Side-chain replacements in a nanobody against a VOC domain-containing protein

The surface covered by the binder, on a VOC domain-containing protein from Methanomassiliicoccales, is formed mainly by two helical stretches, with small contributions from a strand and nearby loops. The binder is a nanobody that meets this surface chiefly through its three complementarity-determining regions (CDRs). All structures and binding outcomes described here are computational predictions, not measurements.

Target sequence: MHLQCQGEGGPPGTHWTDAVLSSQENVVSMPIGDPMGSNEPLLEKGRLTRVWMTTVPVSNMDDALEFYMEALGLELRRREGDWAELGPNEPLGKVALYVPGKNDVRKPGGPTGIVFSCDSMYDLHRELVDEGVVFKMKPEKQPWGGLLAIFLDEDGNELMVMEHPDRYRK

Starting nanobody: QVQLVESGGGLVRPGGSLRLSCAASGSSISSYIMGWYRQAPGKQRELVARIRRKGVTIYADSVKGRFTISRDNAKNAVYLQMNSLKPEDTAVYYCNAYIVTDPKADYWGQGTQVTVSS

Predicted complex (target, then binder):
Amino acid sequence: MHLQCQGEGGPPGTHWTDAVLSSQENVVSMPIGDPMGSNEPLLEKGRLTRVWMTTVPVSNMDDALEFYMEALGLELRRREGDWAELGPNEPLGKVALYVPGKNDVRKPGGPTGIVFSCDSMYDLHRELVDEGVVFKMKPEKQPWGGLLAIFLDEDGNELMVMEHPDRYRK
Amino acid sequence: QVQLVESGGGLVRPGGSLRLSCAASGSSISSYIMGWYRQAPGKQRELVARIRRKGVTIYADSVKGRFTISRDNAKNAVYLQMNSLKPEDTAVYYCNAYIVTDPKADYWGQGTQVTVSS
Repeated sequence: MHLQCQGEGGPPGTHWTDAVLSSQENVVSMPIGDPMGSNEPLLEKGRLTRVWMTTVPVSNMDDALEFYMEALGLELRRREGDWAELGPNEPLGKVALYVPGKNDVRKPGGPTGIVFSCDSMYDLHRELVDEGVVFKMKPEKQPWGGLLAIFLDEDGNELMVMEHPDRYRK
Repeated sequence: QVQLVESGGGLVRPGGSLRLSCAASGSSISSYIMGWYRQAPGKQRELVARIRRKGVTIYADSVKGRFTISRDNAKNAVYLQMNSLKPEDTAVYYCNAYIVTDPKADYWGQGTQVTVSS
């Protein structure tokens, strides 16, 4: 993977965590249910496991769910008020939508750091344009070889998508 | 919770026009995605047009450029303007209302017949 699409060297996302946790209470304002069941495997303590979900601030949950479910085709997995989880079943990562609270410095709009994958970029582009999705950057082969596009949700959050190279197809 | 009644169907010659109406009662349609579907004899029901709460419209490829869906939340009604009608548009047309996050909120009208014939 090239630097702009690897996520490791990308600039987005680091300030959200600092802003959310800058209060002295260290309380994350999201309704995470009880995800750990009695069937946990025997794992070594103190290790991160996987990227579980990526959060996206939205201005109105009902409007955002209509967009993410109808225009983008993502499945709703869980909703609790102003928090919603979209995407595939476990163990794959999800997109979590939330409405920022009063003390949240993160605002809807701007880069999210999310890179979706697709099997056919030009078919996806046509389908999303038909659904009214606005592209900040139309599908374009990048100098590092990836076929990449950037589209916007209705709050101006930037969502990237890249076509899988043939060598990664299942 | 919402009842839908279609009207405006009928017999029309090829190249003609019809305007279908869907009157809603019981609840405001402002919270609903509204759509028109059609079913010809021996075929599965297919999407014709859909209009989201914020007014974005989606059309089946077979009707793009000829049909226009619209909604009037104040009158609690949805319309389908059908121009340049073809014999293959012959079907029963159904109005639909649904909320994407509530599987129980999926309501259908009784249908109105559209026949395009010489």

Residues are numbered sequentially along each chain, not by an antibody scheme. Initially, the nanobody's I33 in CDR1 and Y98, V100 and T101 in CDR3 lie along the target helix bearing L65, E66, M69 and E70. CDR2 spans both helical stretches, from target D62 to E131, and framework K64 reaches target D130. Each round makes replacements in the running best, beginning with this design.

Round 1. With V100L in place, predicted binding is much weaker than for the running best. V100, in CDR3, rests against target E66, M69 and E70, whereas the leucine variant cannot be placed reliably on the target. Leucine is also hydrophobic but reaches further, which suggests that shape matters at this contact. V100 stays.

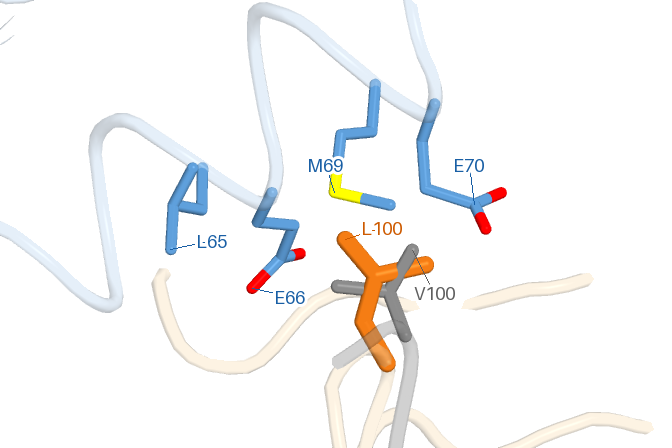
V100L beside target L65, E66, M69 and E70, with the old side chain gray, the new one orange and target residues blue. Only one of the repeated predictions is pictured each time, with dashes for its possible hydrogen bonds; the text follows the consensus of the predictions, so the two can differ.

Round 2. Evaluated as a pair, Y59N/Y98R gives a binder predicted to bind more strongly than the running best. In CDR3, Y98 packs against target E70 and hydrogen bonds to it; R98 forms a salt bridge instead. Position 59, in CDR2, makes no lasting target contact as either residue. The new charge pair is the likelier explanation, although neither replacement is tested alone. Both are carried forward.

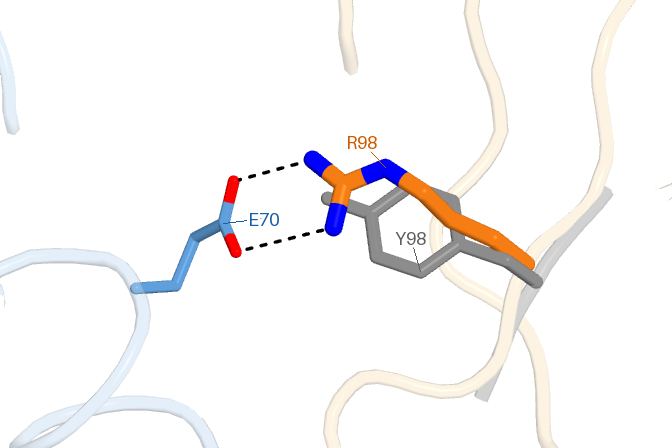
Y98R beside target E70.

Round 3. For R53Y, the computed consequence is that binding worsens sharply. R53, in CDR2, forms salt bridges with target D63 and E66 and hydrogen bonds to the backbone of target D62. It also packs against E66 and bonds to it through its own backbone. Tyrosine cannot supply the charge for those bridges, a plausible reason why no dependable complex emerges. R53 is kept.

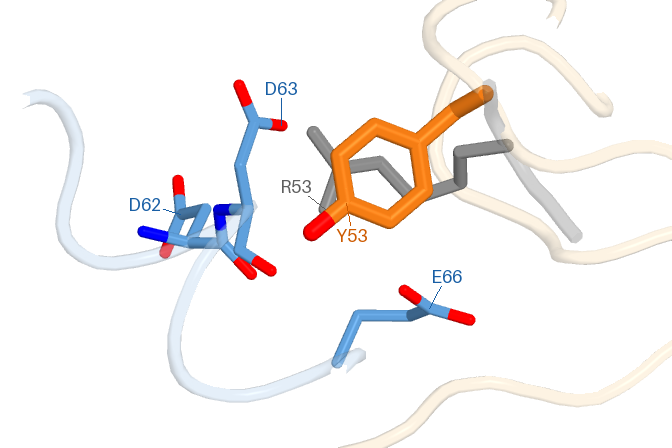
R53Y beside target D62, D63 and E66.

Round 4. R53H, within the binding region, strongly disfavors predicted binding. The variant has no well-defined position on the target. Histidine can donate hydrogen bonds, but it is shorter than arginine and mostly uncharged at neutral pH, so it probably cannot engage target D63 and E66 together. Arginine again stays.

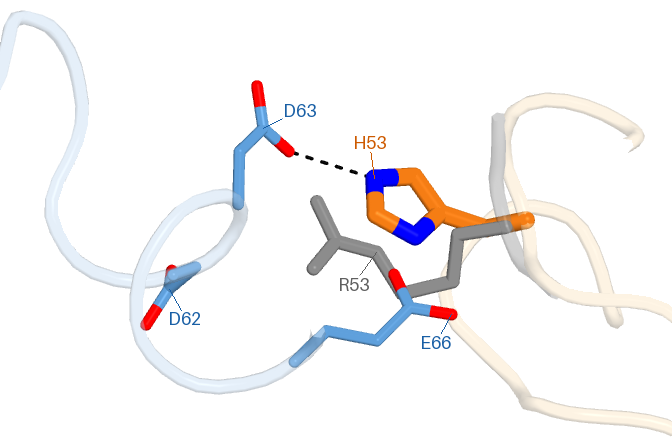
R53H beside target D62, D63 and E66.

Round 5. The R50E variant's predicted affinity decreases greatly. R50, in CDR2, packs against target E70 and forms salt bridges with both E70 and E131, linking the two helical stretches. Glutamate would put a negative charge between two carboxylates, and the likely repulsion fits the absence of a convincing bound arrangement. The replacement is discarded.

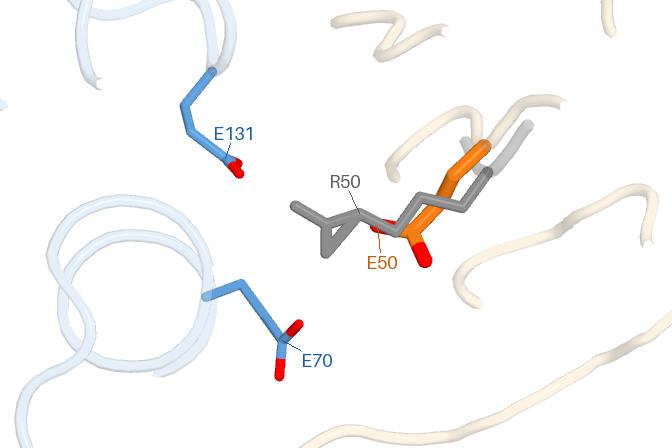
R50E beside target E70 and E131.

Round 6. With R50E/R53K in place, modelled binding is far weaker than for the running best, and the binder's placement is uncertain. Lysine preserves the positive charge facing target D63 and E66, but does not offset the reversal beside target E70 and E131. Since R50E alone causes a large loss, this says little about lysine at position 53. Neither is retained.

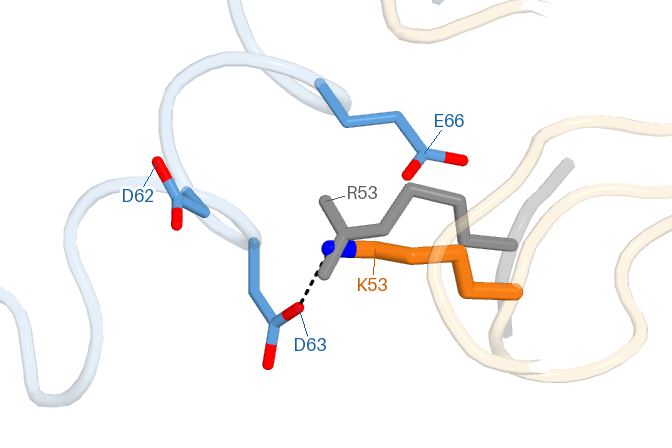
R53K beside target D62, D63 and E66.

Round 7. Evaluated together, R50P/R52N yields a binder expected to bind much more weakly than the running best. R52, also in CDR2, lies against target E66 and E70 and hydrogen bonds to the backbone of target E131. The pair removes two positive charges, and proline may also distort the binder's backbone. No reliable complex is obtained, the two effects cannot be separated, and both arginines stay.

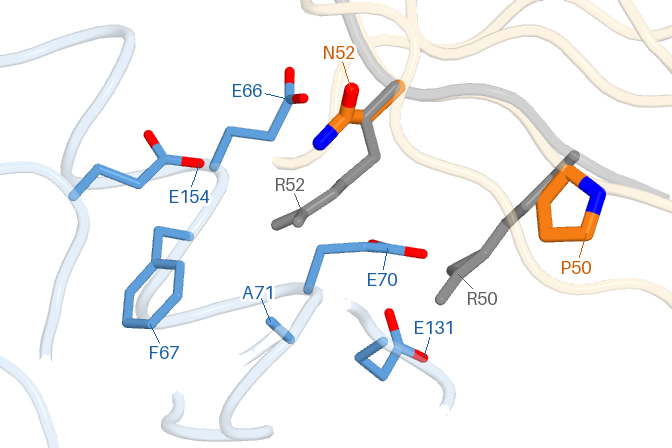
R50P/R52N laid onto the earlier design's pose, beside target E66, F67, E70, A71, E131 and E154.

Round 8. In the case of R52L/R53Y, predicted binding worsens greatly, leaving no trustworthy contacts to compare. Leucine could offer packing against target E66 and E70, but lacks a side-chain donor for the E131 backbone. R53Y already causes a large loss alone, so leucine's share is unknown. The pair is set aside.

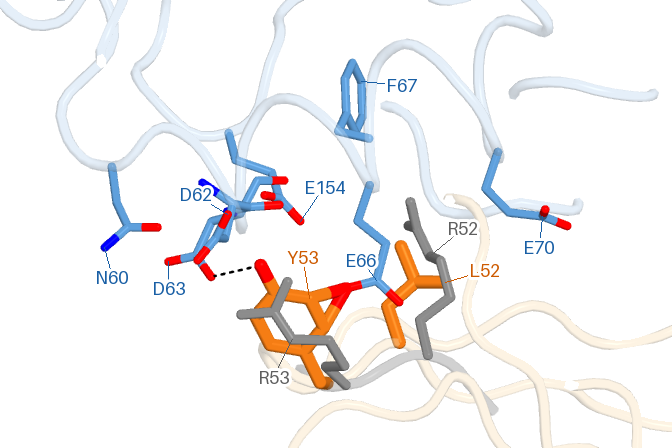
R52L/R53Y beside target N60, D62, D63, E66, F67, E70 and E154.

Round 9. I33M/R52K strongly disfavors binding in the prediction, and the variant finds no settled orientation. I33 and R52 both lean on target E66 and E70. Methionine is more flexible than branched isoleucine, while lysine keeps arginine's charge but lacks its flat guanidinium group. Either change could disturb this shared packing, and neither is adopted.

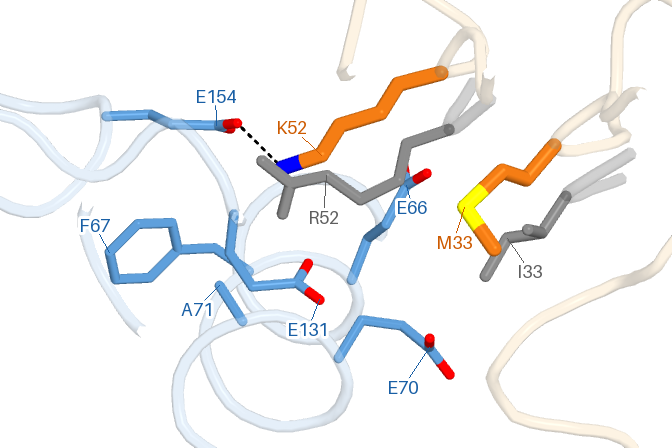
I33M/R52K beside target E66, F67, E70, A71, E131 and E154.

Round 10. The R52S variant's computed affinity falls steeply, and its bound position is unresolved. Serine is uncharged and probably too short to cover target E66 and E70 or reach the E131 backbone. As a single replacement, it shows that the prediction depends on position 52 itself. R52 remains.

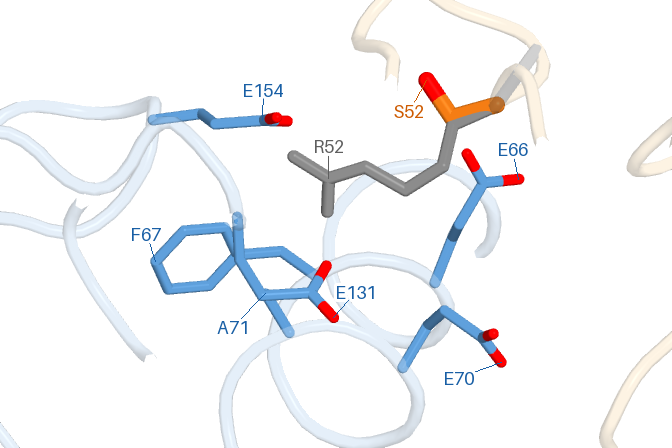
R52S laid onto the earlier design's pose, beside target E66, F67, E70, A71, E131 and E154.

Round 11. With I58H in place, predicted binding is stronger than for the running best. I58, in CDR2, only packs against target E131; histidine keeps that contact and adds a hydrogen bond. A polar partner appears to suit this glutamate better, even though the binder's R52 loses its bond to the E131 backbone. H58 is carried forward.

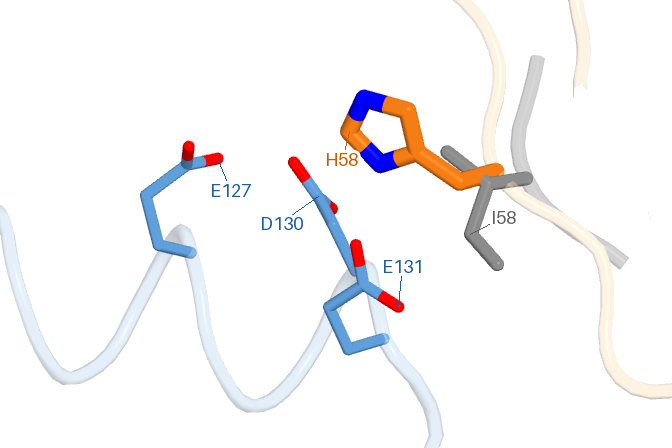
I58H beside target E127, D130 and E131.

Round 12. Evaluated jointly, R52T/K54R gives far weaker predicted binding than the running best, with no credible docked structure. In the running best, R52 now forms a salt bridge with target E154, while K54, in CDR2, pairs with target D63 and E154. Arginine preserves the charge at position 54, but threonine removes charge and reach at 52. By analogy with serine, threonine is the likelier cause, though it is not isolated. Both are dropped.

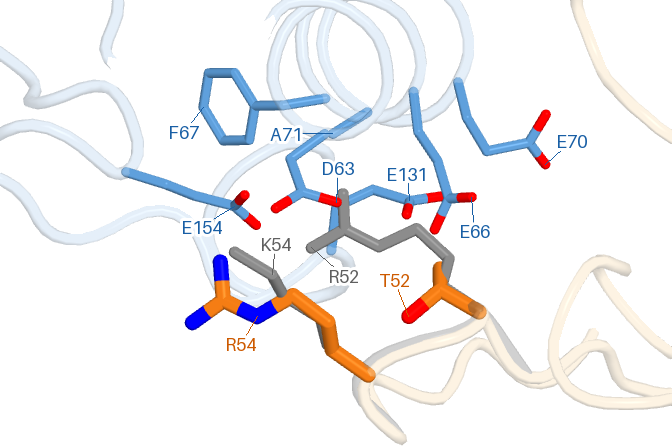
R52T/K54R laid onto the earlier design's pose, beside target D63, E66, F67, E70, A71, E131 and E154.

Round 13. For R52K/V100N, modelled binding worsens markedly and the interface cannot be assigned with confidence. Lysine could in principle still pair with target E154, but may pack differently against E66 and E70. Asparagine puts a polar amide where valine contacts target E66 and M69. Either could be responsible, and the running best is unchanged.

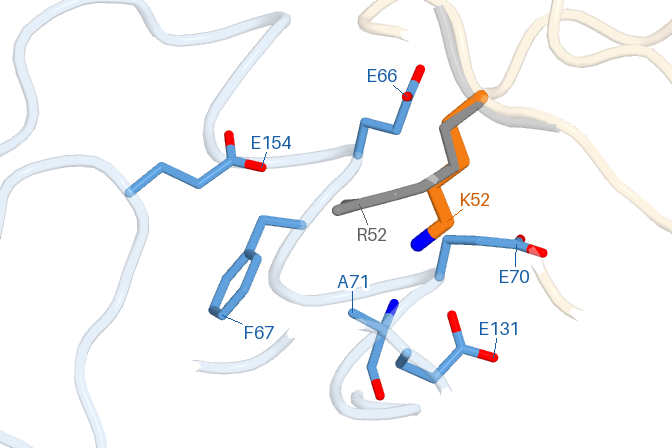
R52K laid onto the earlier design's pose, beside target E66, F67, E70, A71, E131 and E154.

Round 14. R50K/N59Y favors predicted binding. K50 reproduces arginine's packing against target E70 and its salt bridges with E70 and E131, so lysine can fill this role. The restored Y59, like the asparagine, has no persistent target contact. The contacts therefore do not explain the gain, and neither replacement can be credited alone. Both enter the running best.

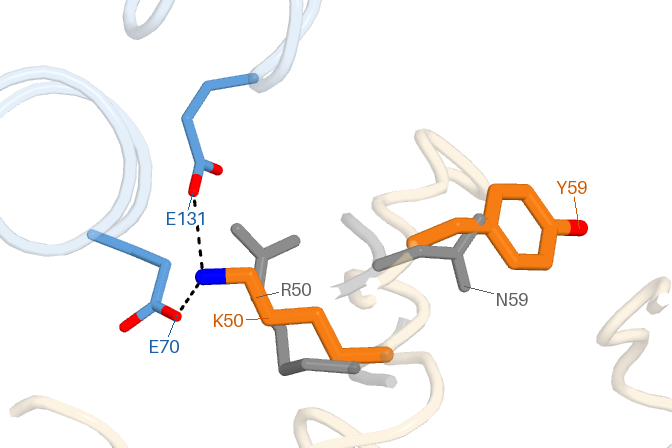
R50K/N59Y with target E70 and E131.

Round 15. The V56Y variant's predicted affinity decreases. V56, in CDR2, only grazes target E131 and G132, and the larger tyrosine does no more. The ring gains no evident interaction, but the contacts do not account for the loss. Valine stays.

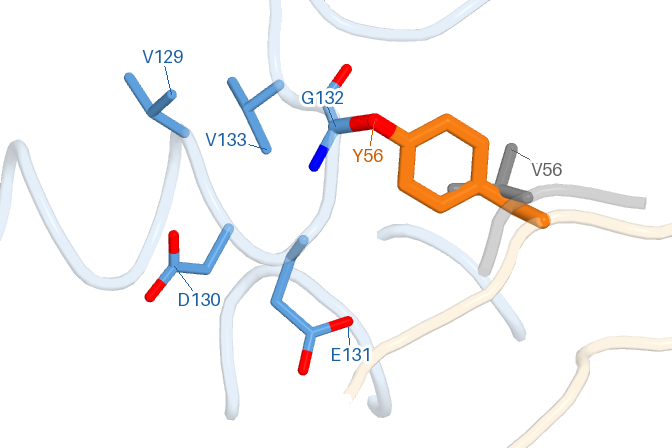
V56Y beside target V129, D130, E131, G132 and V133.

Round 16. With V56D in place, computed binding is weaker than for the running best. In place of valine's faint contacts, aspartate brings a negative charge close to target E154. Repulsion may outweigh the return of the hydrogen bond from the binder's R52 to the target E131 backbone, though it cannot explain the loss with tyrosine. V56 is retained.

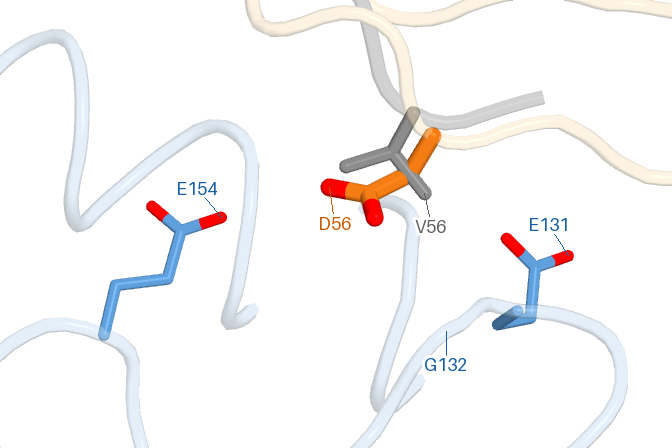
V56D beside target E131, G132 and E154.

Round 17. Evaluated alone, H58K gives a binder predicted to bind more strongly than the running best. H58 at this stage simply packs against target E131. Lysine forms salt bridges with target E127 and E131 and packs against D130 and E131. Its length and positive charge appear to engage more of this acidic helix, and it is kept.

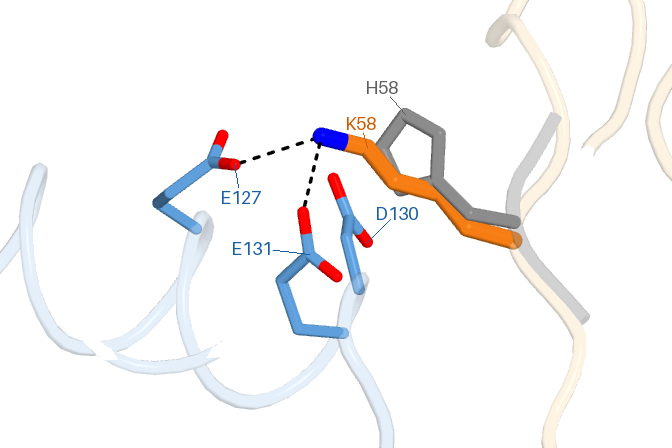
H58K beside target E127, D130 and E131.

The best design overall is that of round 17, which differs from the start by R50K/I58K/Y98R. Its interface is modelled with confidence, and its predicted binding is far stronger than that of the starting nanobody.

Final nanobody: QVQLVESGGGLVRPGGSLRLSCAASGSSISSYIMGWYRQAPGKQRELVAKIRRKGVTKYADSVKGRFTISRDNAKNAVYLQMNSLKPEDTAVYYCNARIVTDPKADYWGQGTQVTVSS

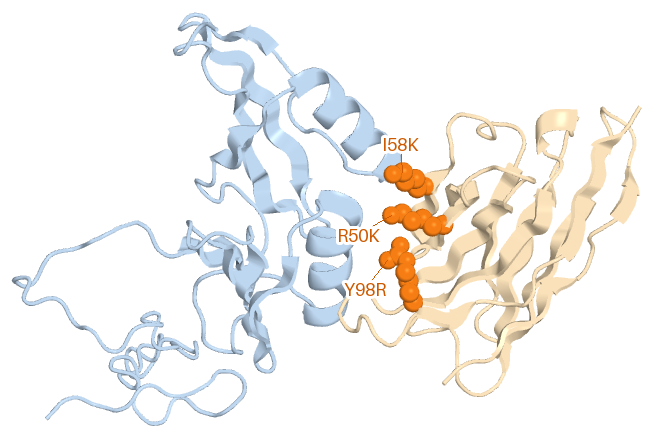
The final complex, with the target pale blue, the binder pale orange and side chains that differ from the start as orange spheres.

The predictions favor a binder that meets this acidic surface with long, positively charged side chains, mostly from CDR2. Binder R53 engages target D62, D63 and E66, while R52 covers E66 and E70 and pairs with E154. Arginine is the safest choice at both, although lysine is never tested alone at either. Position 50 accepts arginine or lysine between target E70 and E131. At position 58, facing target E127 and E131, histidine is preferred to isoleucine and lysine to histidine. Binder R98, K54 and K64 add salt bridges to target E70, E154 and D130, respectively, though their individual contributions are not established.

Around these charges, the favored design keeps compact side chains: I33 against target E66 and E70, V100 against E66 and M69, and T101 against L65 and L76. The predictions argue against acidic residues at binder positions 50 and 56, short or uncharged replacements at 52 and 53, and the extra bulk of leucine at 100 or tyrosine at 56. One like-charge contact remains, between the binder's framework D61 and target D130, and its effect is untested.